# Antibody Fv variants against a Burkholderiaceae bacteriophage protein

Target, a bacteriophage protein from Burkholderiaceae: MSRNMATAPLGLRLANWGNAARGVYDRVDAARITKAWETLHPRHRDMLRMVYLWHADREVICRRLHIPRRPAQRFALELAAAHAALARALETGNQDRDFRPPTVDGGD

Starting Fv, numbered sequentially along each chain: VH: QVQLVQSGAEVKKPGASVKVSCKAFGYISPDDDLHWVRQAPGQGLEWVGWIDPRDGAARYAQKFQGRVTMTRDTSISTAYMELSRLRSDDTAVYYCARSSDRQSGRFDSWGQGTMVTVSS VL: DIQMTQSPSSVSASVGDRVTIACQASQYISNDLNWYQQRPGKAPQLLIYKASTLQSGVPSRFSGSGSGTDFTLTINSLQPEDFATYYCQQLKKIPLTFGGGTKLEIK

In silico complex, binder last:
């Protein structure tokens, strides 16, 4: 309602996050994406930054993340995993930004 | 341990193009990126773009999109930045810099800079 | 684009002083921030990366702090070689923008 981008499909929210969406840049939603992104496993953080913030080519991303070129779907699967992780973090990240989820011991 | 050596100063007229080179000496990791940064006289630093020297993929600041091309020749460990349709406000020192960390970047090696002067 | 705002634009200080330079990002950048020193006529040199990690070979009198949008470079006990211009740079999102610089001058 008051937050149109917050209810948008994740793809539109990520396009906004990287200044690639049509229309006015939504700073508040981009900040929410960044907060959730910070909590992700480094591999997911790197994937999403390279795709949406640095706009790296798929071949560069595959080389740097050591994603096999075969089978051809491996990049898409890795990206989908990063999207799913971000979506889960956004569900918990809608709370106060100074709130942090409990840390699980031995889960480094 | 990496040394970057750039081509010499250039003087150009408005509307011309300039191509600056950056030759690397020493070890370059497959994970290194090369960035171009410029500095107008008496002004701050401005990021122009980056290139992956292994496959030549490049991304540019939007301000330069359509006027800048970054390339490389891996056989001589040399990267290039070409800027076309030059204007007087393109007058600057152009630096190449190596990032030794993937996308998170540590610009920990810089070339000596190439002065490009654009004047009528 | 993410704007990086440095303050002050210049500062005068004496050898031995403690100086603090601020950098503010227009968007949340986590800790994706570097600090550089540039002496006149020279290329910039990396001091600090990831907001607070000291680059190898940089004296321990340099330190960085902050996360999110507000960052600080601190120089303890200034030395004659520290009189230079300092830049912050965000590395979260292209274009990888720099702050406007802070010129540190001898008083």
């Amino acid at each position: 309602m008051s937050r149109n981008m917050a209810t948008a499909p994740l793809g539109l929210r990520l396009a906004n996050w990287g200044n690639a969406a049509r229309g006015v840049y939504d700073r508040v939603d981009a900040a929410r994406i960044t907060k959730a992104w910070e909590t992700l496993h480094p591999r997911h953080r790197d994937m999403l930054r390279m795709v949406y913030l640095w706009h790296a080519d798929r071949e560069v991303i595959c080389r740097r993340l050591h994603i096999p070129r075969r089978p051809a779907q491996r990049f898409a699967l890795e990206l989908a995993a990063a999207h799913a992780a971000l979506a889960r973090a956004l569900e918990t990240g809608n709370q106060d930004r100074d709130f942090r989820p409990p840390t699980v011991d031995g889960g480094d | 341990q990496v040394q970057l050596v750039q081509s010499g100063a250039e003087v150009k007229k408005p509307g011309a193009s300039v191509k600056v080179s950056c030759k690397a000496f020493g070890y370059i990791s497959p994970d290194d990126d090369l960035h171009w940064v410029r500095q107008a006289p008496g002004q701050g630093l401005e990021w122009v773009g980056w290139i992956d020297p292994r496959d030549g993929a490049a991304r540019y600041a939007q301000k330069f999109q359509g006027r800048v091309t970054m390339t490389r020749d891996t056989s001589i460990s040399t990267a290039y930045m070409e800027l076309s349709r030059l204007r007087s406000d393109d007058t600057a020192v152009y630096y190449c810099a190596r990032s030794s960390d993937r996308q998170s970047g540590r610009f920990d090696s810089w070339g000596q800079g190439t002065m490009v002067t654009v004047s009528s | 684009d993410i704007q990086m705002t440095q303050s002050p634009s210049s500062v005068s200080a004496s050898v031995g002083d403690r100086v603090t330079i601020a950098c503010q990002a227009s968007q949340y950048i986590s800790n994706d921030l570097n600090w550089y020193q540039q002496r006149p006529g020279k290329a910039p040199q990396l001091l600090i990366y990831k907001a607070s990690t000291l680059q190898s070979g940089v004296p321990s009198r340099f330190s960085g702090s902050g996360s999110g949008t507000d960052f600080t470079l601190t120089i303890n006990s200034l030395q004659p070689e520290d009189f230079a211009t300092y830049y912050c740079q965000q590395l979260k999102k292209i274009p990888l923008t720099f702050g406007g610089g802070t010129k540190l001058e001898i008083k």

All structures and binding outcomes here come from prediction, and none is measured.

## Trial 1: VH R59S and VL Y28F

VH R59 forms a salt bridge with target D57 and hydrogen-bonds to the H55 backbone, while VL Y28 rests against target T34 and E38. The variant ranks worse than the start, which remains the baseline. It has no reliable bound structure, but serine cannot replace the salt bridge, a plausible cost.

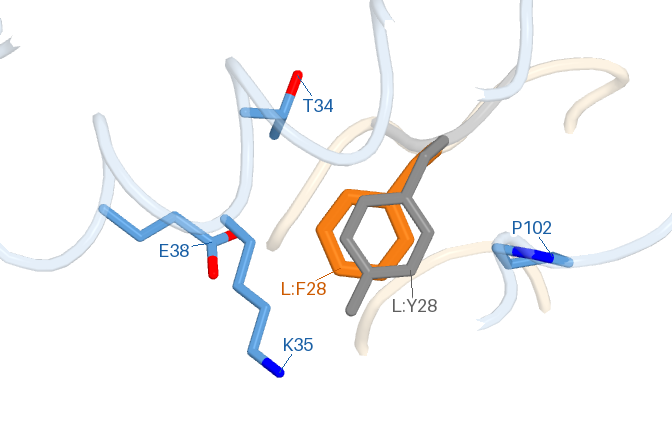
VL Y28F beside target T34, K35 and E38, with the old side chain gray, the new one orange and target residues blue. Each close-up shows one of several predicted models, with close polar atoms joined by dashes; some don't hold up in repeat predictions, and the text doesn't count them.

## Trial 2: VH D52W and VH Q103F

VH D52 touches target V60 and pairs with R63 and R64; VH Q103 only grazes target R49. Together the edits are predicted to boost binding, and both enter the baseline.

VH W52 lies against target A56 and V60, without the salt bridges. VH F103 meets target D46 and L65, and its backbone hydrogen-bonds to R49. The added nonpolar contact may outweigh the lost charge pairs, though neither edit is tested alone.

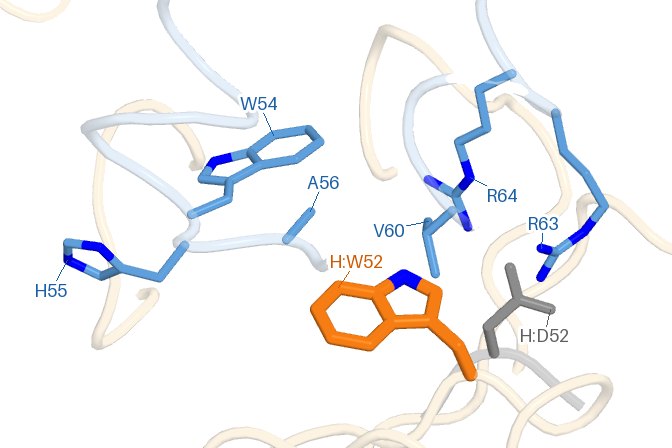
VH D52W with target A56, V60, R63 and R64.

## Trial 3: VH R102Y and VH F103E

VH R102 touches target R64 and hydrogen-bonds to its backbone, while VH F103 sits against target D46 and L65. The pair scores far below the baseline and is dropped. No dependable complex emerges, but glutamate would replace a hydrophobic ring with negative charge near target D46, a likely mismatch.

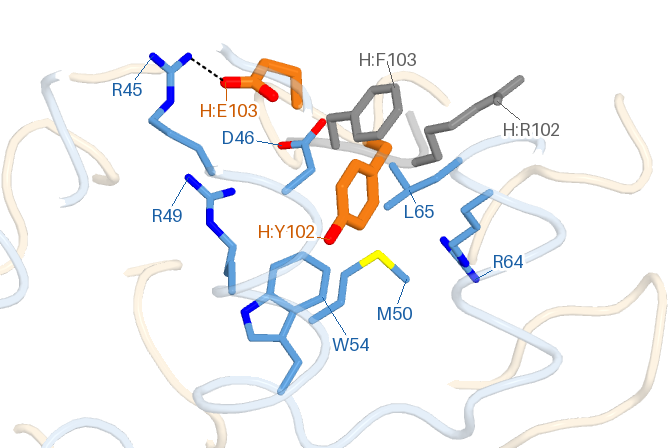
VH R102Y and F103E with target D46, R49, R64 and L65.

## Trial 4: VL I94M and VL L96M

VL I94 shares a backbone hydrogen bond with target L53 and contacts W54 and H55; VL L96 just brushes target W54. The prediction is about level, so the baseline stands. Both methionines reach target W54 and the backbone bond survives, suggesting that these positions tolerate other similarly sized hydrophobic residues.

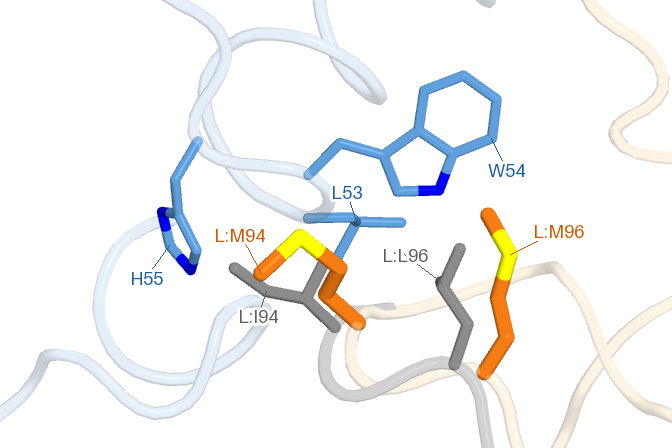
VL I94M and L96M with target L53, W54 and H55.

## Trial 5: VH D33Q and VL Q27Y

VH D33 makes a salt bridge with target R64, and VL Q27 leans on and hydrogen-bonds to target Y25. This variant comes out far behind in the prediction and is set aside. Its placement is uncertain, so the cause is too: neutralizing a partner of target R64 may hurt, as may added bulk beside Y25.

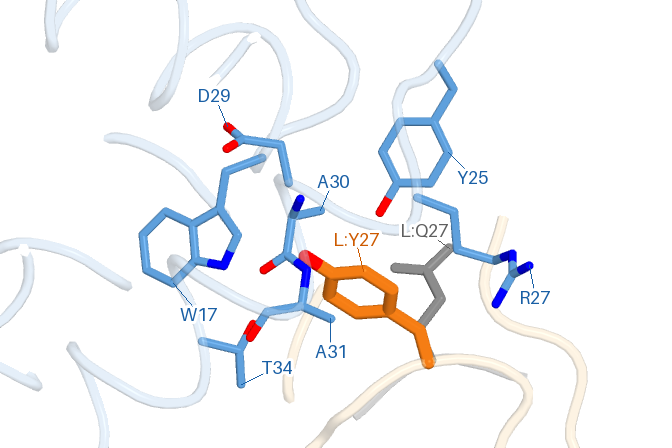
VL Q27Y, overlaid on the baseline's pose, with target W17, Y25 and R27.

## Trial 6: VH A57R and VH R59L

VH A57 scarcely reaches target D57, whereas VH R59 pairs with that aspartate and bonds to the target H55 backbone. The edits are predicted to diminish binding sharply, and neither is kept. There is no trustworthy structure to inspect. As in trial 1, losing VH R59 is a suspect, and an arginine nearby apparently does not rescue the variant.

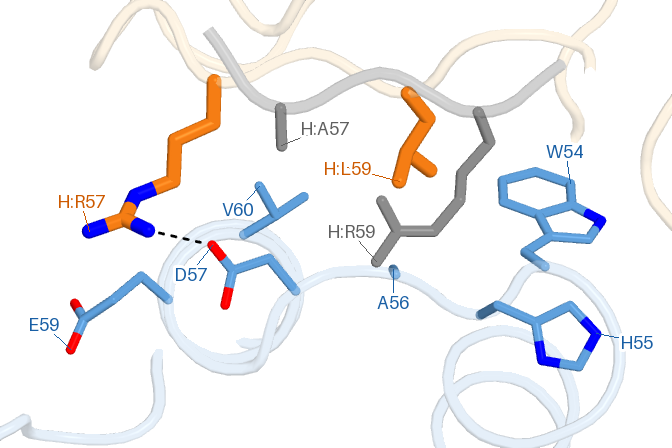
VH A57R and R59L with target H55, A56 and D57.

## Trial 7: VH W52D and VH D55E

VH W52, here reverting to aspartate, contacts target A56 and V60. VH D55 touches target V60 and pairs with R63. The result ranks far better and becomes the baseline, with VH F103 retained.

VH D52 regains its salt bridges to target R63 and R64. The longer VH E55 bridges target R63 and R69 while lying along E59 and V60. Elsewhere, VH D31 pairs with target R63, the VH P30 backbone bonds to the same arginine, and VH H35 meets target W54. Surrounding the target's arginines with acids probably drives the gain, although the edits' shares cannot be separated.

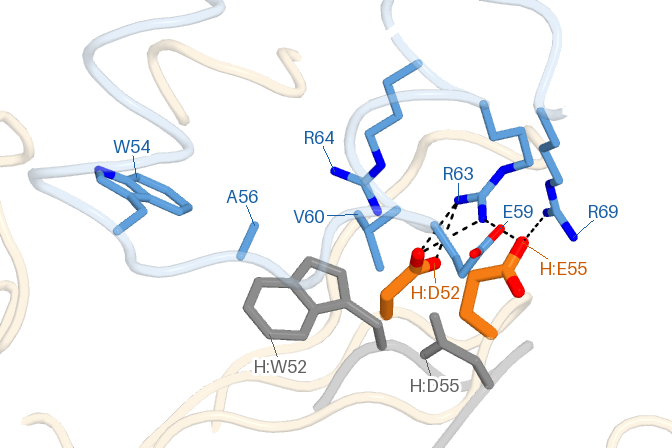
VH W52D and D55E with target V60, R63, R64 and R69.

## Trial 8: VH F103V and VL L91F

VH F103 now nestles among target D46, M50, R64 and L65, and the VL L91 backbone hydrogen-bonds to target R49 and W54. The variant roughly ties with the baseline and is not adopted. VH V103 touches target R49 and M50, while VL F91 keeps its backbone bonds and adds contact with target R49. That new contact may offset valine's smaller reach.

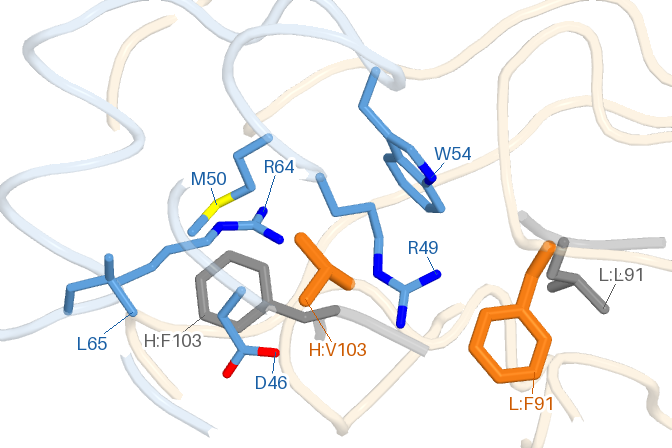
VH F103V and VL L91F with target R49, M50, W54 and L65.

## Trial 9: VH A57H and VL S30H

VH A57 touches target D57, and VL S30 hydrogen-bonds to target E38. With histidine at both, the design scores below the baseline, which stays. Each histidine hydrogen-bonds to its neighboring acid, but VH D31 loses its salt bridge to target R63, and VL Y28 loses target A31 and K35. The larger rings may gain local contacts by disturbing the wider fit.

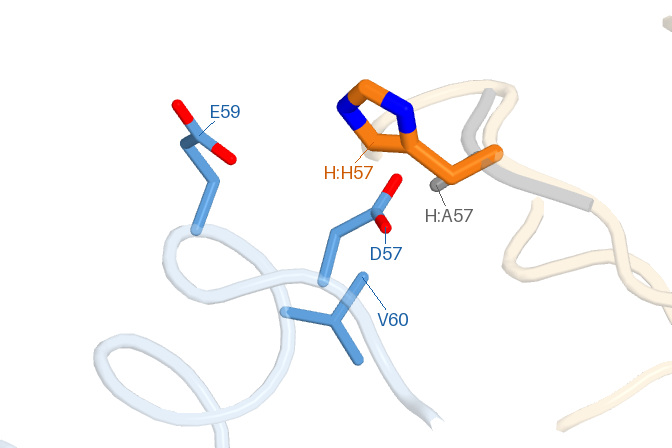
VH A57H with target D57, E59 and V60.

## Trial 10: VH F103R and VL K92Y

VH F103 contacts target D46, M50, R64 and L65. VL K92 hydrogen-bonds to target T34, touches L53, and bonds through its backbone to R49 and W54. The combination ranks worse and is dropped.

VH R103 forms a salt bridge with target D46 but gives up the ring's other contacts. VL Y92 adds a hydrogen bond to target W17 while losing the backbone bonds. The new polar interactions seem not to repay those losses.

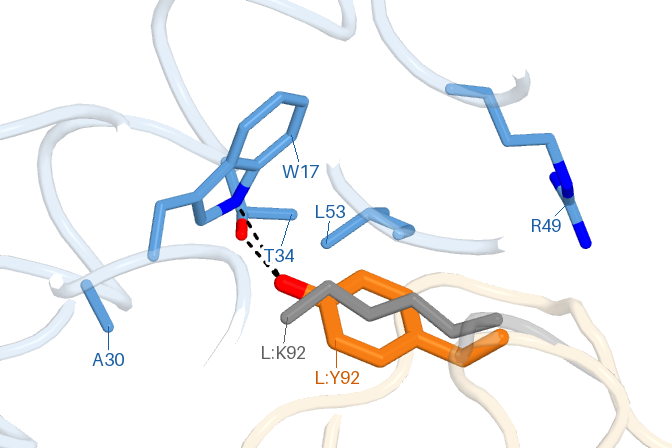
VL K92Y with target W17, T34, R49 and L53.

## Trial 11: VH E55F and VL K93F

VH E55 pairs with target R63 and R69. VL K93 hydrogen-bonds to target N19 and the W17 backbone, and touches G18 and L53. Predicted binding diminishes greatly, leaving the baseline unchanged. VH F55 lies against target E59, V60 and R63, and VL F93 retains only target L53. Phenylalanine supplies neither the salt bridges nor the hydrogen bonds, which likely explains the drop.

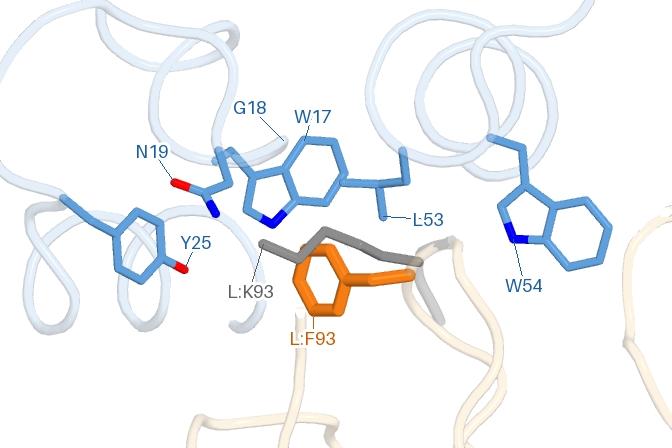
VL K93F with target W17, G18, N19 and L53.

## Trial 12: VH H35M and VL I94G

VH H35 and VL I94 both contact target W54, and the isoleucine also touches target H55 and bonds to L53, backbone to backbone. The variant ranks far worse and is not kept. Its binding mode is unresolved. Glycine may uncover target W54 and loosen the binder loop, though the methionine could also contribute.

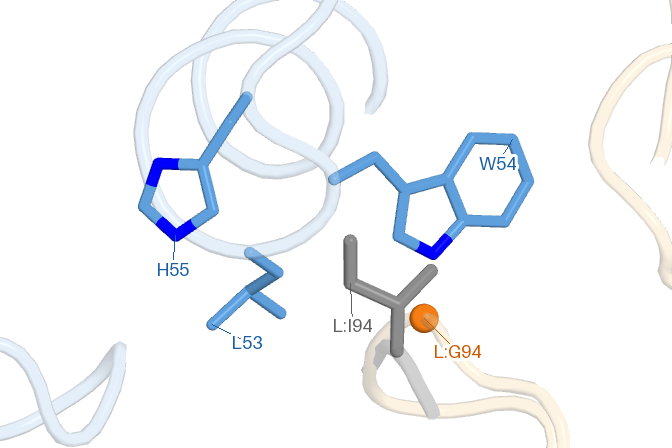
VL I94G with target L53, W54 and H55.

## Trial 13: VH D52R and VL L91M

VH D52 bridges target R63 and R64, while the VL L91 backbone bonds to target R49 and W54. These edits score far below the baseline and are discarded. VH R52 still touches target V60 but brings positive charge close to R63, and VL M91 loses the bond to target W54. Repulsion is a likely cause, a penalty the neutral tryptophan of trial 2 would not incur.

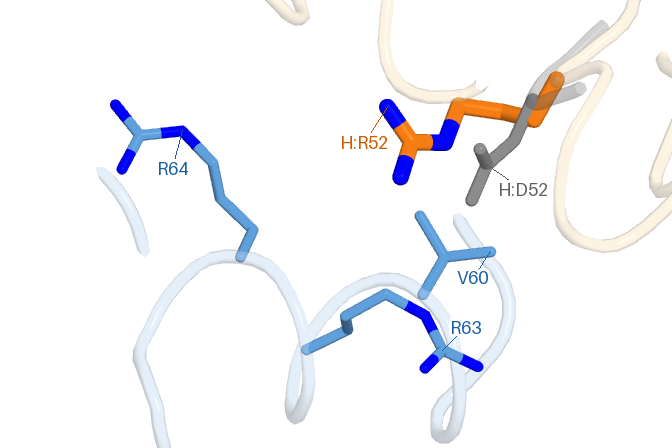
VH D52R with target V60, R63 and R64.

## Trial 14: VH D52E and VH F103Y

VH D52 pairs with target R63 and R64, and VH F103 lies among target D46, M50, R64 and L65. The variant comes out behind in the prediction, so the baseline holds. VH E52 touches target V60 without forming salt bridges, and VH Y103 keeps only target D46 and L65. Acid length may therefore matter at VH 52, but the tyrosine could also account for the decline.

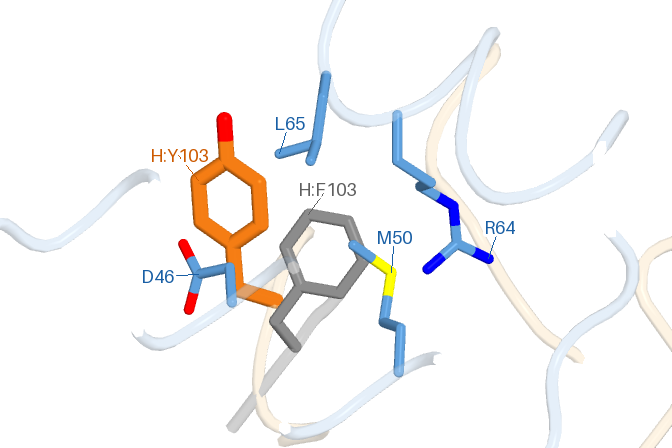
VH F103Y with target D46, M50, R64 and L65.

## Trial 15: VH P30A and VH F103Y

VH P30 bonds through its backbone to target R63, and VH F103 again starts against target D46, M50, R64 and L65. This pairing ranks worse and is not carried forward. VH A30 preserves the backbone bond; VH Y103 gains a hydrogen bond to the target R64 backbone but again loses M50. The repeat suggests that a hydroxyl suits this partly nonpolar site poorly, although removing proline may also loosen its loop.

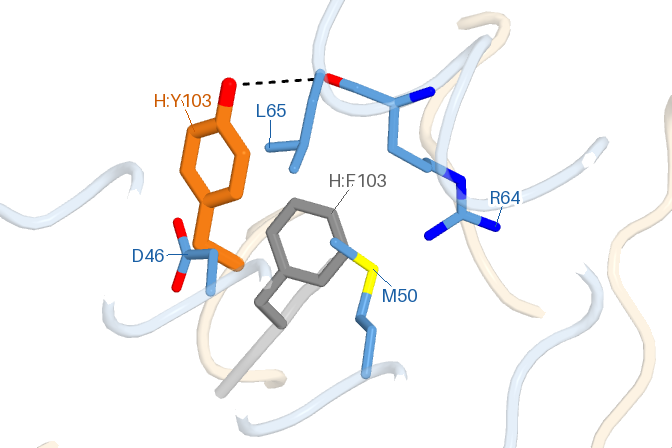
VH F103Y among target D46, M50, R64 and L65.

## Trial 16: VH R54E and VL L91Y

VH R54 sits against target R63, placing like charges together, and VL L91 makes backbone bonds to target R49 and W54. The variant scores above the baseline, and both edits are kept.

VH E54 still touches target R63, without a salt bridge. VL Y91 retains the backbone bonds and adds contact with target R49, while the backbones of VH D31 and D32 now bond to target R64. Relief of repulsion plausibly helps, and the aromatic contact may too.

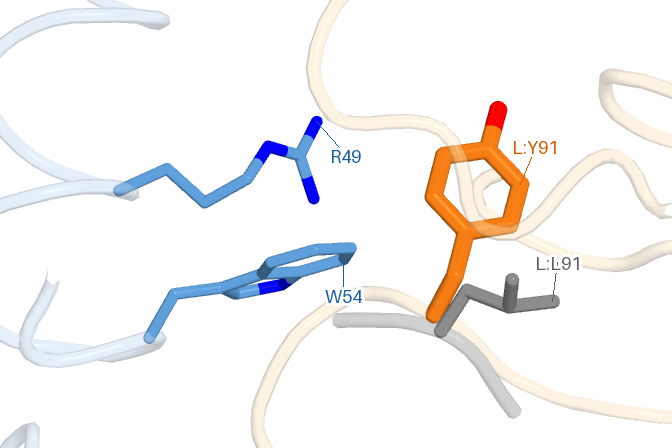
VL L91Y with target R49 and W54.

## The resulting design

The best-ranked design is that of trial 16: VH: QVQLVQSGAEVKKPGASVKVSCKAFGYISPDDDLHWVRQAPGQGLEWVGWIDPEEGAARYAQKFQGRVTMTRDTSISTAYMELSRLRSDDTAVYYCARSSDRFSGRFDSWGQGTMVTVSS VL: DIQMTQSPSSVSASVGDRVTIACQASQYISNDLNWYQQRPGKAPQLLIYKASTLQSGVPSRFSGSGSGTDFTLTINSLQPEDFATYYCQQYKKIPLTFGGGTKLEIK

It carries VH R54E, D55E and Q103F with VL L91Y, ranks far better than the start, and has a confidently predicted interface.

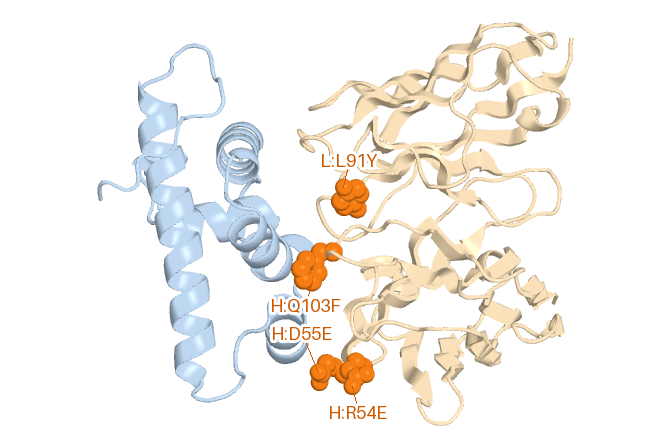
The whole complex, with the target pale blue, the binder pale orange and side chains that differ from the start as orange spheres.

## What the predictions favor

Because edits come in pairs, preferences at single positions are inferences. The predictions favor acids facing target R63, R64 and R69: aspartate at VH 33 and 52, and glutamate at VH 54 and 55. VH R59 supplies the complementary charge for target D57.

VH 103 suits a hydrophobic side chain near target M50, with phenylalanine retained and valine comparable alongside VL F91. An aromatic ring at VL 91 fits against target R49. VH H35 and W50 and hydrophobic residues at VL 94 and 96 surround target W54, while VL Q27, K92 and K93 provide hydrogen bonds.

The predictions argue against positive charge beside target R63, removing the charge at VH 33, 55 or 59, and charged or hydroxyl-bearing residues at VH 103. Glycine at VL 94, aromatics at VL 92 or 93, and extra bulk at VH 57 or VL 30 also appear only in lower-ranked variants.